# Mutations in a minibinder against a cyanobacterial putative restriction endonuclease domain

The target is a putative restriction endonuclease domain-containing protein from Cyanobacteriota.

Target sequence: MSTSPSPLQAVWQVADLEGLPDSGNRYEIISGELQVTRAPHWRHQKIADKICAALNAWSTESSLGEAVTAPGIVFSEWDAVIPDVVWASDDHLAETLDEESGHLMGPPELIVEILSRTPKDRQRDQTTKLKLYSVQGVREYWIVDPKLKSIEVYRHSQGQLQKAMTLYPEDTAITPLIPGFAADVATFFE

Starting minibinder: NDDENETEEQRAYRKFLRVAAMLKAGKTVYAFEAGDEEKPLLTPEEQEVFMHLLDQLQASKKPSEQTRIIELMLGLIRQNEAKAQ

Folding the sequences together gives this model.
């Protein structure tokens, strides 16, 4: 086993999710392993909403792309996630958005995950999802820590996502994906 | 009764039966962790899924469906045992 399980150990597939209870849990599959989490805390969702709104305010003016909260992304039969915020360029949406399911069928340019209090969920965002998004070709990944009020920014460099910086409330968030975008980090945390 | 030549598949199935029986009885199944406090093998959310699958298994009449359900339930056990090591 370990961090790179063989195909024989990858049991869960996206199609298997249809039979699971509709009880408000979120179901993700990462390398064939089922991840079950509860709906996030109100404050967690508030941060997601603020980041999404900031990205859209600029993207609408520039016609570059769109941000959505909690979309479904399918990378393969064995990998399907529901990140807290996604931004994708208009060109990428045209290529990957499956209108019937409403899911993106491939990696978006920017993924934002907001850490929960649960240690297992925190480690998943900080290691497991970082590895997945790196392998799948996500160009930029933000890990937002509501406790520390920080944003770790990872950008694709030398074939993998590497940490470029950590942002704090006194900083301005920018990204090369959206030229001209700038948002005060403090506003994401209230 | 010749368990000394038990296959990996047979061992996994026996473990599945034990986990299912304990959970049906309302007992907690623990994973072993070296030097750490005991942790349940399944989170409450994972246990909800496991018990739902067990209900589906008991209602199923198709062998292929039953096999797939058992595979999914075993997958939940295995992924959490690997993380406990």
């Amino acid at each position: 086993m370990s961090t790179s399980p063989s195909p024989l150990q990858a049991v869960w597939q996206v199609a298997d999710l249809e039979g699971l209870p509709d009880s408000g849990n979120r179901y993700e599959i990462i390398s064939g392993e089922l991840q079950v989490t509860r709906a996030p805390h109100w404050r967690h969702q508030k941060i997601a909403d603020k980041i999404c709104a900031a990205l859209n305010a600029w993207s609408t003016e520039s016609s570059l792309g769109e941000a959505v909260t909690a979309p479904g992304i399918v990378f393969s039969e064995w990998d399907a996630v529901i990140p807290d915020v996604v931004w994708a360029s208009d060109d990428h949406l045209a290529e990957t958005l499956d209108e019937e399911s409403g899911h993106l069928m491939g990696p978006p340019e920017l993924i934002v995950e907001i850490l929960s209090r649960t240690p297992k969920d925190r480690q998943r965002d900080q290691t497991t999802k970082l590895k997945l998004y790196s392998v799948q070709g996500v160009r930029e990944y933000w890990i937002v820590d509501p406790k520390l009020k920080s944003i770790e920014v990872y950008r694709h460099s030398q074939g993998q996502l590497q940490k470029a910086m950590t942002l704090y409330p006194e900083d301005t968030a920018i990204t090369p994906l959206i030229p001209g975008f700038a948002a005060d980090v403090a506003t994401f945390f209230e | 009764n010749d368990d000394e030549n038990e296959t990996e598949e047979q061992r996994a199935y026996r473990k599945f039966l034990r986990v299912a029986a304990m959970l049906k009885a309302g007992k907690t199944v623990y994973a072993f962790e070296a030097g750490d406090e005991e942790k349940p093998l399944l989170t409450p959310e994972e246990q909800e899924v496991f018990m739902h699958l067990l209900d589906q298994l008991q209602a199923s009449k198709k062998p292929s469906e039953q096999t797939r359900i058992i595979e999914l339930m075993l997958g939940l056990i295995r992924q959490n045992e690997a993380k406990a090591q």

All structures and effects on binding reported here come from computation, not from experiment.

## H52Q/Q79I

Relative to the starting design, which serves as the current lead, H52Q/Q79I is predicted to destabilize the complex severely. Binder H52, in helix 2, lies against target L20 and P21 and hydrogen bonds to the backbone of G19. Binder Q79, in helix 3, rests on target E33 and bonds to the backbone of L34. Glutamine lacks the histidine ring and isoleucine has no polar group, so either mutation could be responsible. The mutant cannot be placed reliably on the target and is discarded.

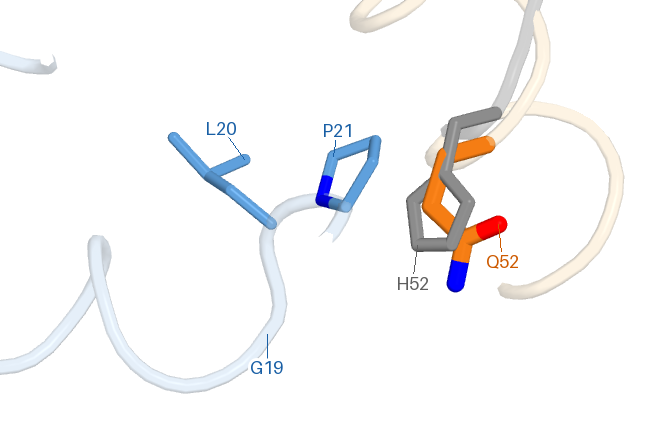
H52Q is shown beside target G19, L20 and P21, with the old side chain in gray, the new one in orange and target residues in blue. Dashes in these pictures mark polar contacts in a single prediction; the discussion ignores those that don't recur across predictions.

## E45A/E48L/Q79L

Predicted affinity falls steeply with E45A/E48L/Q79L. In the current lead, both helix 2 glutamates form salt bridges with target R38; E45 also contacts target V36, and E48 hydrogen bonds to target S23 and N25. Nonpolar replacements can supply neither the charges nor the bond from binder Q79 to the target backbone. No dependable binding geometry emerges, and the individual costs cannot be separated.

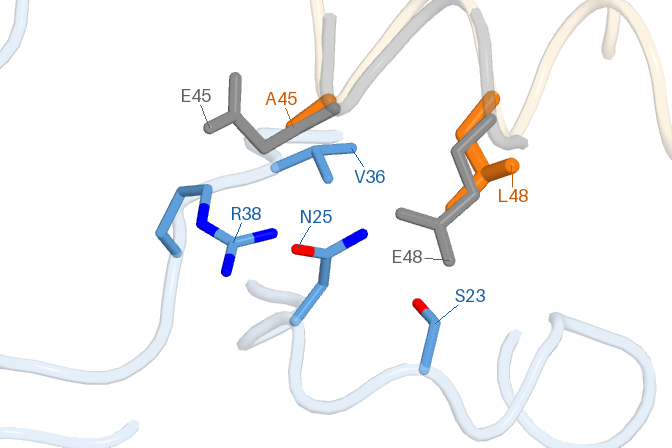
E45A and E48L are shown with target S23, N25, V36 and R38.

## T43Q/Q79K/K83T

T43Q/Q79K/K83T is predicted to destabilize the complex. Binder loop position 43 has no persistent contact in either form. K79 retains the glutamine's contacts with target E33 and L34 but brings a positive charge near target K120, while T83 gives up the lysine's salt bridge to E33. The salt bridge between binder E46 and K120 also disappears. New contacts from binder E71 to target P7 and from binder N80 to K120 apparently do not compensate for the poorer charge pairing.

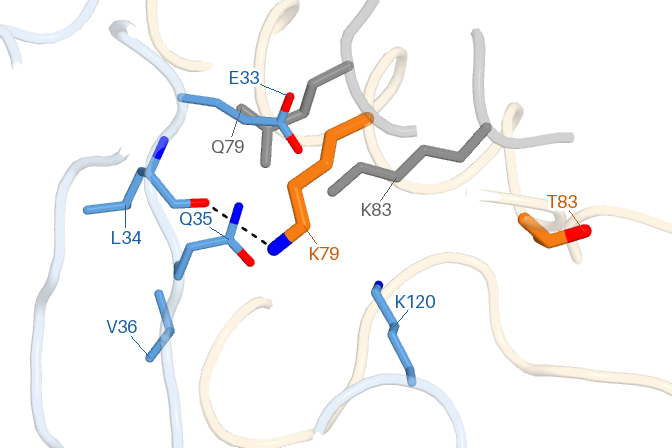
Q79K and K83T are shown with target E33, L34, Q35, V36 and K120.

## L72Q

With L72Q alone, predicted affinity decreases sharply. Binder L72, in helix 3, sits against target W12 and D16, and the mutant has no well-defined bound position. Covering a tryptophan ring with a polar amide is generally less favorable than covering it with leucine, which suggests that this is an important hydrophobic contact.

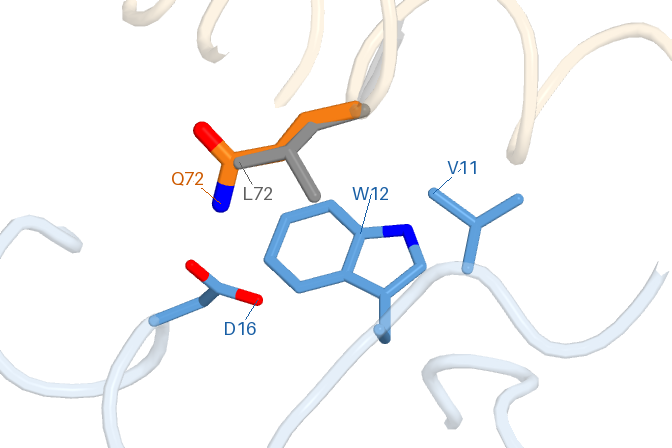
L72Q, superposed on the earlier design's pose, is shown with target V11, W12 and D16.

## L72M

Predicted affinity also decreases with L72M, though less than with glutamine. Binder M72 still meets target W12 and D16, so the contacts alone do not explain the loss. Hydrophobicity may preserve the binding mode, while the flexible, unbranched methionine fits less snugly than leucine.

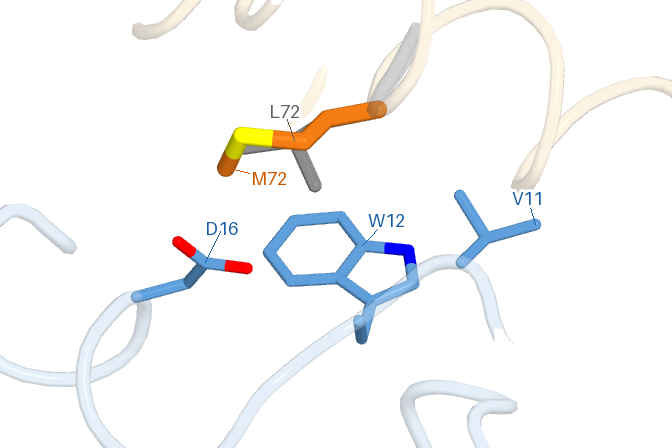
L72M is shown with target V11, W12 and D16.

## L72N/L76E/Q79F

The helix 3 mutant L72N/L76E/Q79F is predicted to destabilize the complex greatly. Binder L72 and L76 both cover target W12, and L76 also reaches target L34. The mutations put an amide and a charge on this hydrophobic patch and remove the hydrogen bonding group at binder position 79. The resulting placement is uncertain. The loss agrees with L72Q, although any of these mutations may contribute.

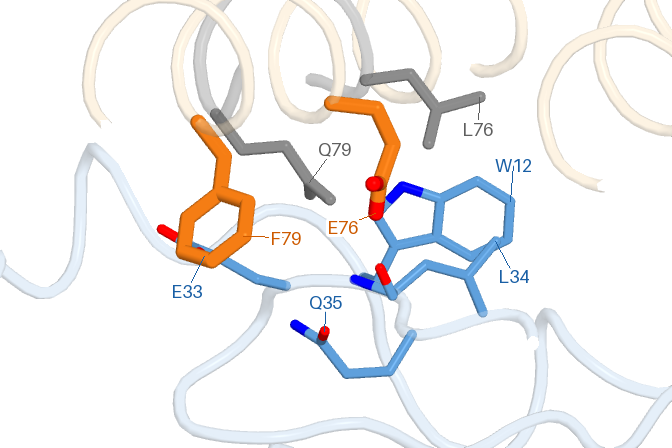
Q79F and L76E, superposed on the earlier design's pose, are shown with target W12, E33, L34 and Q35.

## E48K/L72W

A large fall in predicted affinity accompanies E48K/L72W. Lysine reverses the charge that binder E48 presents to target R38, and tryptophan demands much more room than leucine beside target W12 and D16. Repulsion and crowding are both plausible, but without a trustworthy model of the complex neither can be singled out.

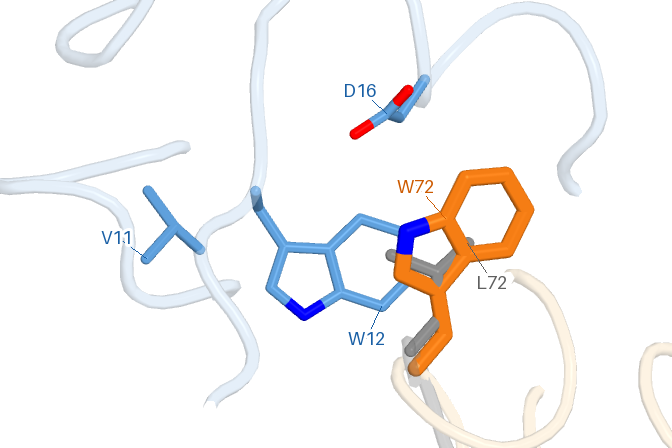
L72W is shown with target V11, W12 and D16.

## V49P/Q79N

V49P/Q79N is predicted to be strongly destabilizing, and the bound arrangement is unresolved. Binder V49 contacts target V36 from within helix 2, where proline would break a backbone hydrogen bond and could kink the helix. Asparagine keeps an amide at binder position 79 but may be too short to reach target L34. The starting design remains the current lead.

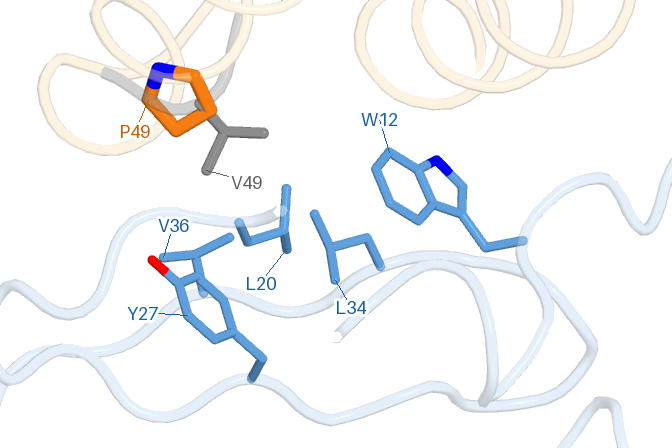
V49P, superposed on the earlier design's pose, is shown with target W12, L20, Y27, L34 and V36.

## G75A

G75A is predicted to stabilize the complex and becomes the current lead. In helix 3, binder G75 only grazes target V11, and alanine likewise makes just light contact, with target A10 and W12. The larger changes are nearby: binder E71 now rests on target P7 and A10, and binder R78 hydrogen bonds to the A10 backbone. Alanine favors helices more than glycine does, so it may steady helix 3 against the target's N-terminal loop.

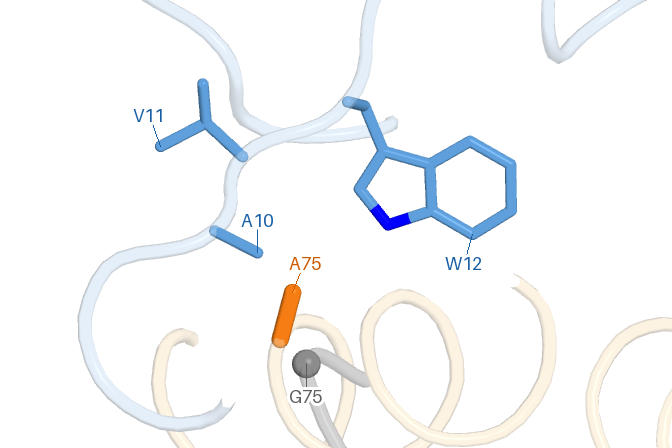
G75A is shown with target A10, V11 and W12.

## V49M/E71L/L76M

Predicted affinity falls far below that of the current lead with V49M/E71L/L76M. In the lead, binder V49 contacts target V36, binder E71 lies on target P7 and A10, and binder L76 now only brushes target W12. Every replacement is hydrophobic, yet the mutant adopts no convincing bound position. Shape may matter as much as hydrophobicity here, although the responsible mutation is unknown.

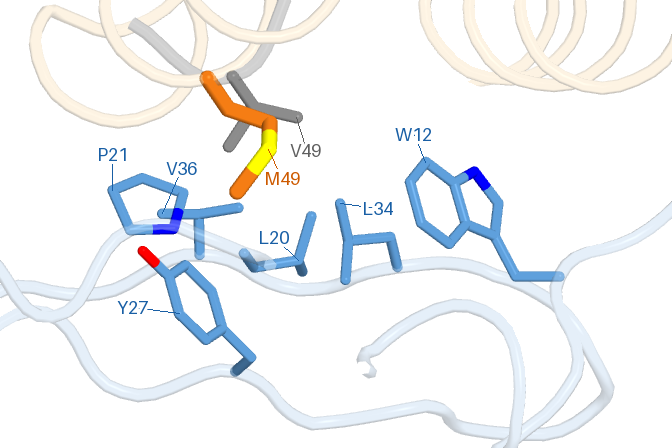
V49M is shown with target W12, L20, P21, Y27, L34 and V36.

## Q56K/E71Q

Predicted affinity increases with Q56K/E71Q, and both mutations are carried forward. In helix 2, binder Q56 hydrogen bonds to the backbone of target G19, whereas K56 merely skims that residue. Binder Q71 keeps the glutamate's contacts with target P7 and A10. The contacts thus offer no clear explanation. A neutral amide may suit this nonpolar stretch better than a carboxylate, but neither mutation is tested alone.

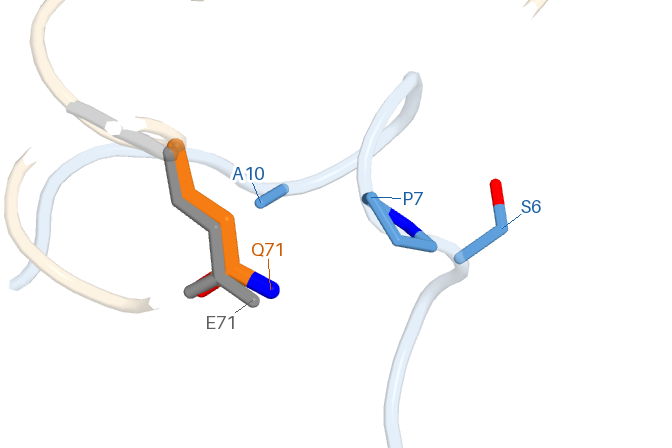
E71Q is shown with target S6, P7 and A10.

## Q10E

Q10E leaves predicted affinity essentially unchanged and is not adopted. Binder position 10, in helix 1, makes no lasting contact with the target as either residue, consistent with the added charge having little effect.

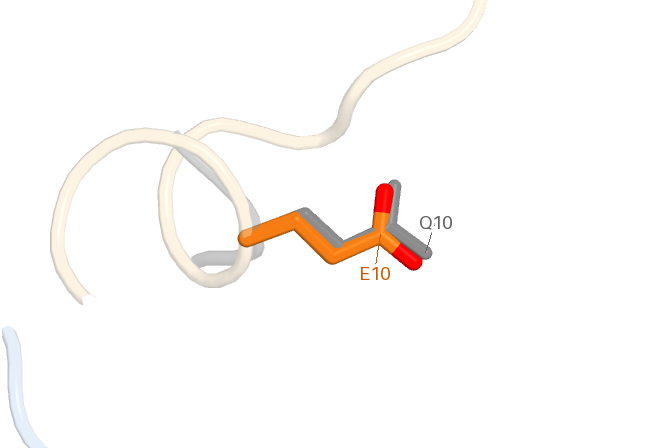
Q10E is shown, with no target residue close enough to be drawn.

## A12L/F16A/R78L

A12L/F16A/R78L is predicted to be about neutral, so the current lead stands. In helix 1, binder L12 extends the alanine's contact with target L8 to include P7, while binder position 16 stays out of contact. In helix 3, R78L removes a contact with target L8 and hydrogen bonds to the L8 and A10 backbones. Either gains and losses cancel, or these bonds contribute little.

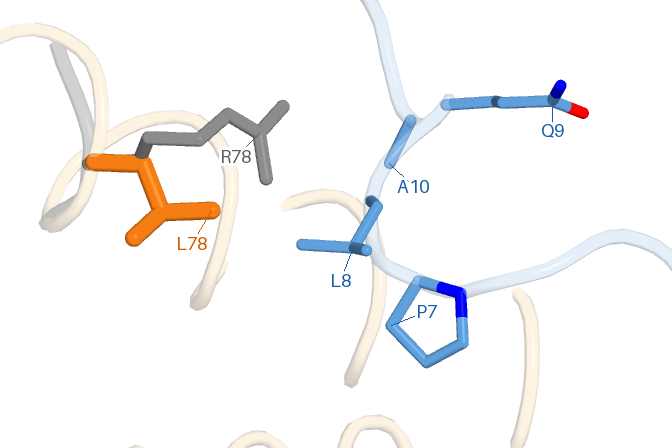
R78L is shown with target P7, L8, Q9 and A10.

## E9A/Q10E/M51L

With E9A/Q10E/M51L, predicted affinity rises, and this mutant becomes the current lead. Binder A9, in helix 1, touches target L8 less than the glutamate does, and binder positions 10 and 51 have no regular target contact before or after.

The surrounding contacts rearrange, however. Binder E8 gains a hydrogen bond to target S6, binder I70 meets target L8, and binder Q71 bonds to the backbone of target P7, while binder R78 releases the L8 and A10 backbones. A smaller residue at position 9 may let the target loop settle differently. Q10E is neutral alone, which points toward E9A, M51L or the combination.

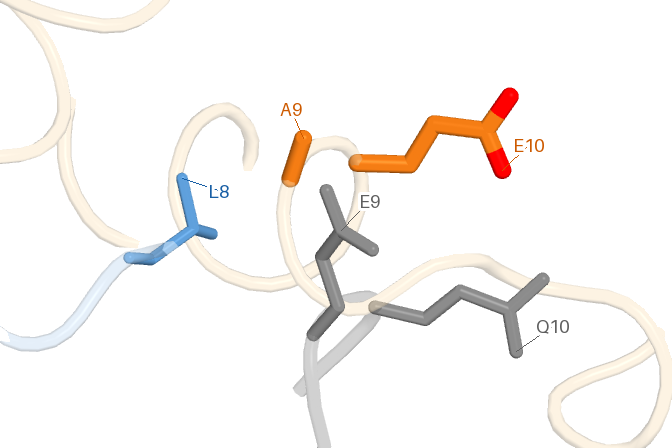
E9A and Q10E are shown with target L8, with the old binder superposed on the new pose.

## K62S/I70L

Predicted affinity holds roughly steady with K62S/I70L, which is not retained. Binder loop position 62 does not engage the target, and leucine at position 70 contacts target L8 as isoleucine does, suggesting that either aliphatic shape is acceptable. An added contact between binder E45 and target N25 brings no evident benefit.

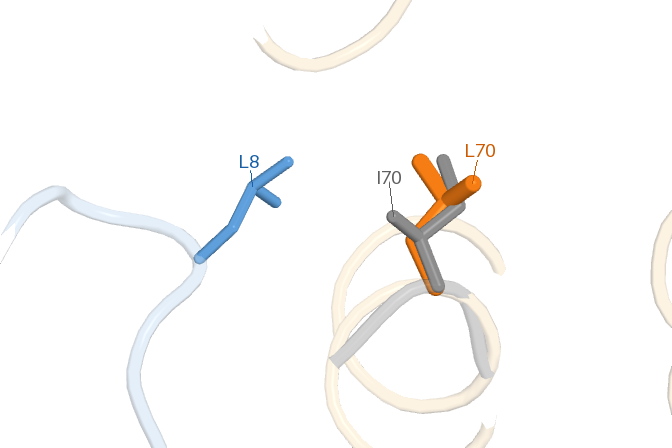
I70L is shown with target L8.

## A25Y

A25Y is predicted to destabilize the complex. Neither residue at this helix 1 position makes sustained contact with the target. Nevertheless, the contacts from binder E8 to target S6, I70 to target L8 and Q71 to the target P7 backbone are lost, and binder R78 returns to the L8 backbone. The bulky ring may act indirectly, by altering how the binder's helices sit together.

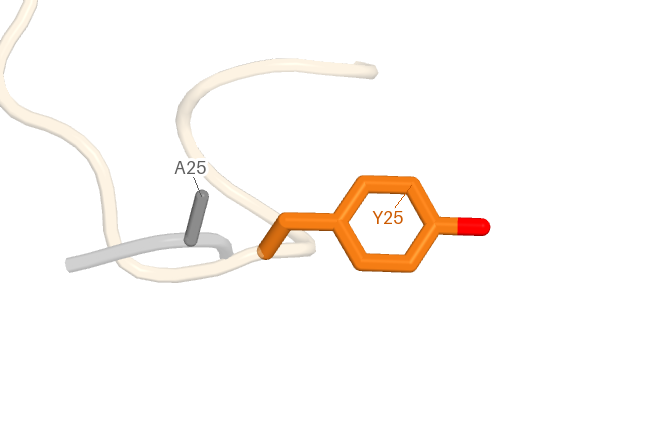
A25Y is shown with the old binder superposed on the new pose and no target residue close enough to be drawn.

## K15R/F32E/F50Y

Predicted affinity decreases with K15R/F32E/F50Y. These binder positions, in helix 1, a loop and helix 2 respectively, have no stable target contacts. Even so, binder E8 loses its bond to target S6, and binder I70 and Q71 leave target L8. Q71 gains a contact with target P7, and binder R78 again bonds to the L8 and A10 backbones. Making the phenylalanines more polar could disturb the binder's own packing, but no mutation is isolated.

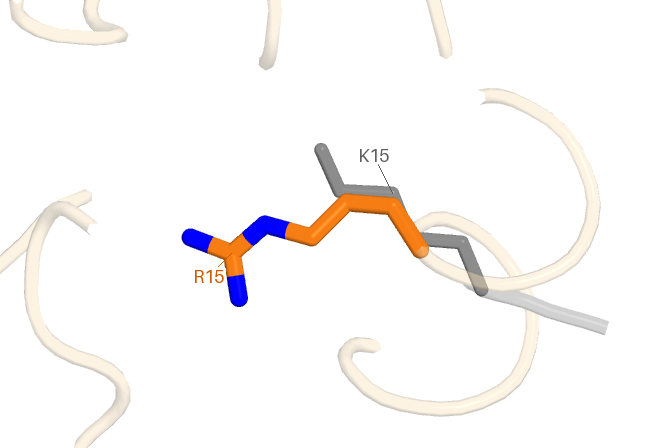
K15R is shown with the old binder superposed on the new pose and no target residue close enough to be drawn.

## Y30K

For Y30K, predicted affinity falls, and the mutation is dropped. Binder position 30 lies in a loop and has no consistent target contact as tyrosine or lysine, so the interface contacts do not account for the result.

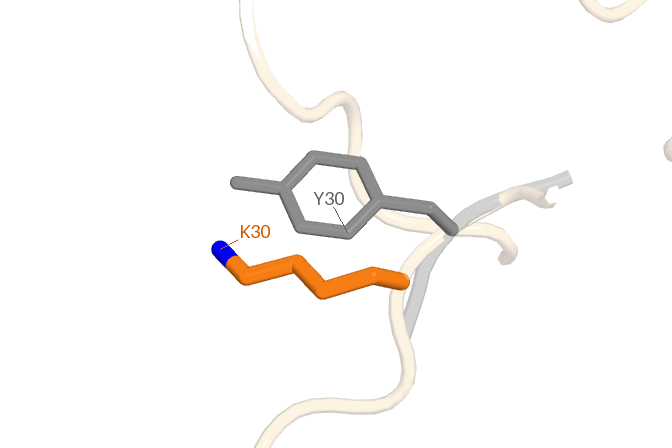
Y30K is shown, with no target residue close enough to be drawn.

## Final design and target preferences

The best design carries E9A/Q10E/M51L/Q56K/E71Q/G75A. Its predicted affinity is far higher than that of the starting design, and its interface is modelled with confidence.

Final sequence: NDDENETEAERAYRKFLRVAAMLKAGKTVYAFEAGDEEKPLLTPEEQEVFLHLLDKLQASKKPSEQTRIIQLMLALIRQNEAKAQ

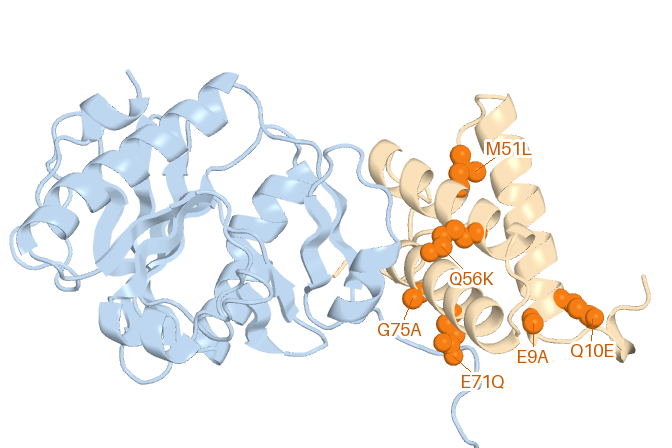
The final complex is shown with the target in pale blue, the binder in pale orange and side chains that differ from the start as orange spheres.

The predictions favor a closely fitted hydrophobic center, with binder L72 and L53 against target W12 and binder V49 against target V36. The evidence is most direct at position 72, where leucine outperforms methionine and, by a wide margin, glutamine.

Around this center, the favored design keeps acidic binder residues E45 and E46 opposite target R38 and K120, and basic R68 opposite target D16. Hydrogen bonds run from binder E48 to target S23 and N25, from H52 to the target G19 backbone and from Q79 to the target L34 backbone. Support for these residues comes from modelled contacts and, at positions 45, 48, 52 and 79, from combined mutants only.

Along the target's N-terminal loop, the predictions favor alanine over glycine at binder position 75, aliphatic residues at 70 and 74 against target L8, and E8 and Q71 as hydrogen bond partners for target S6 and P7. Binder R78's bonds to this loop appear dispensable. The predictions argue against polar residues over target W12 and, more tentatively, against proline in helix 2 and positive charge near target R38 or K120. Positions outside the interface also need care, since A25Y and Y30K each lower predicted affinity.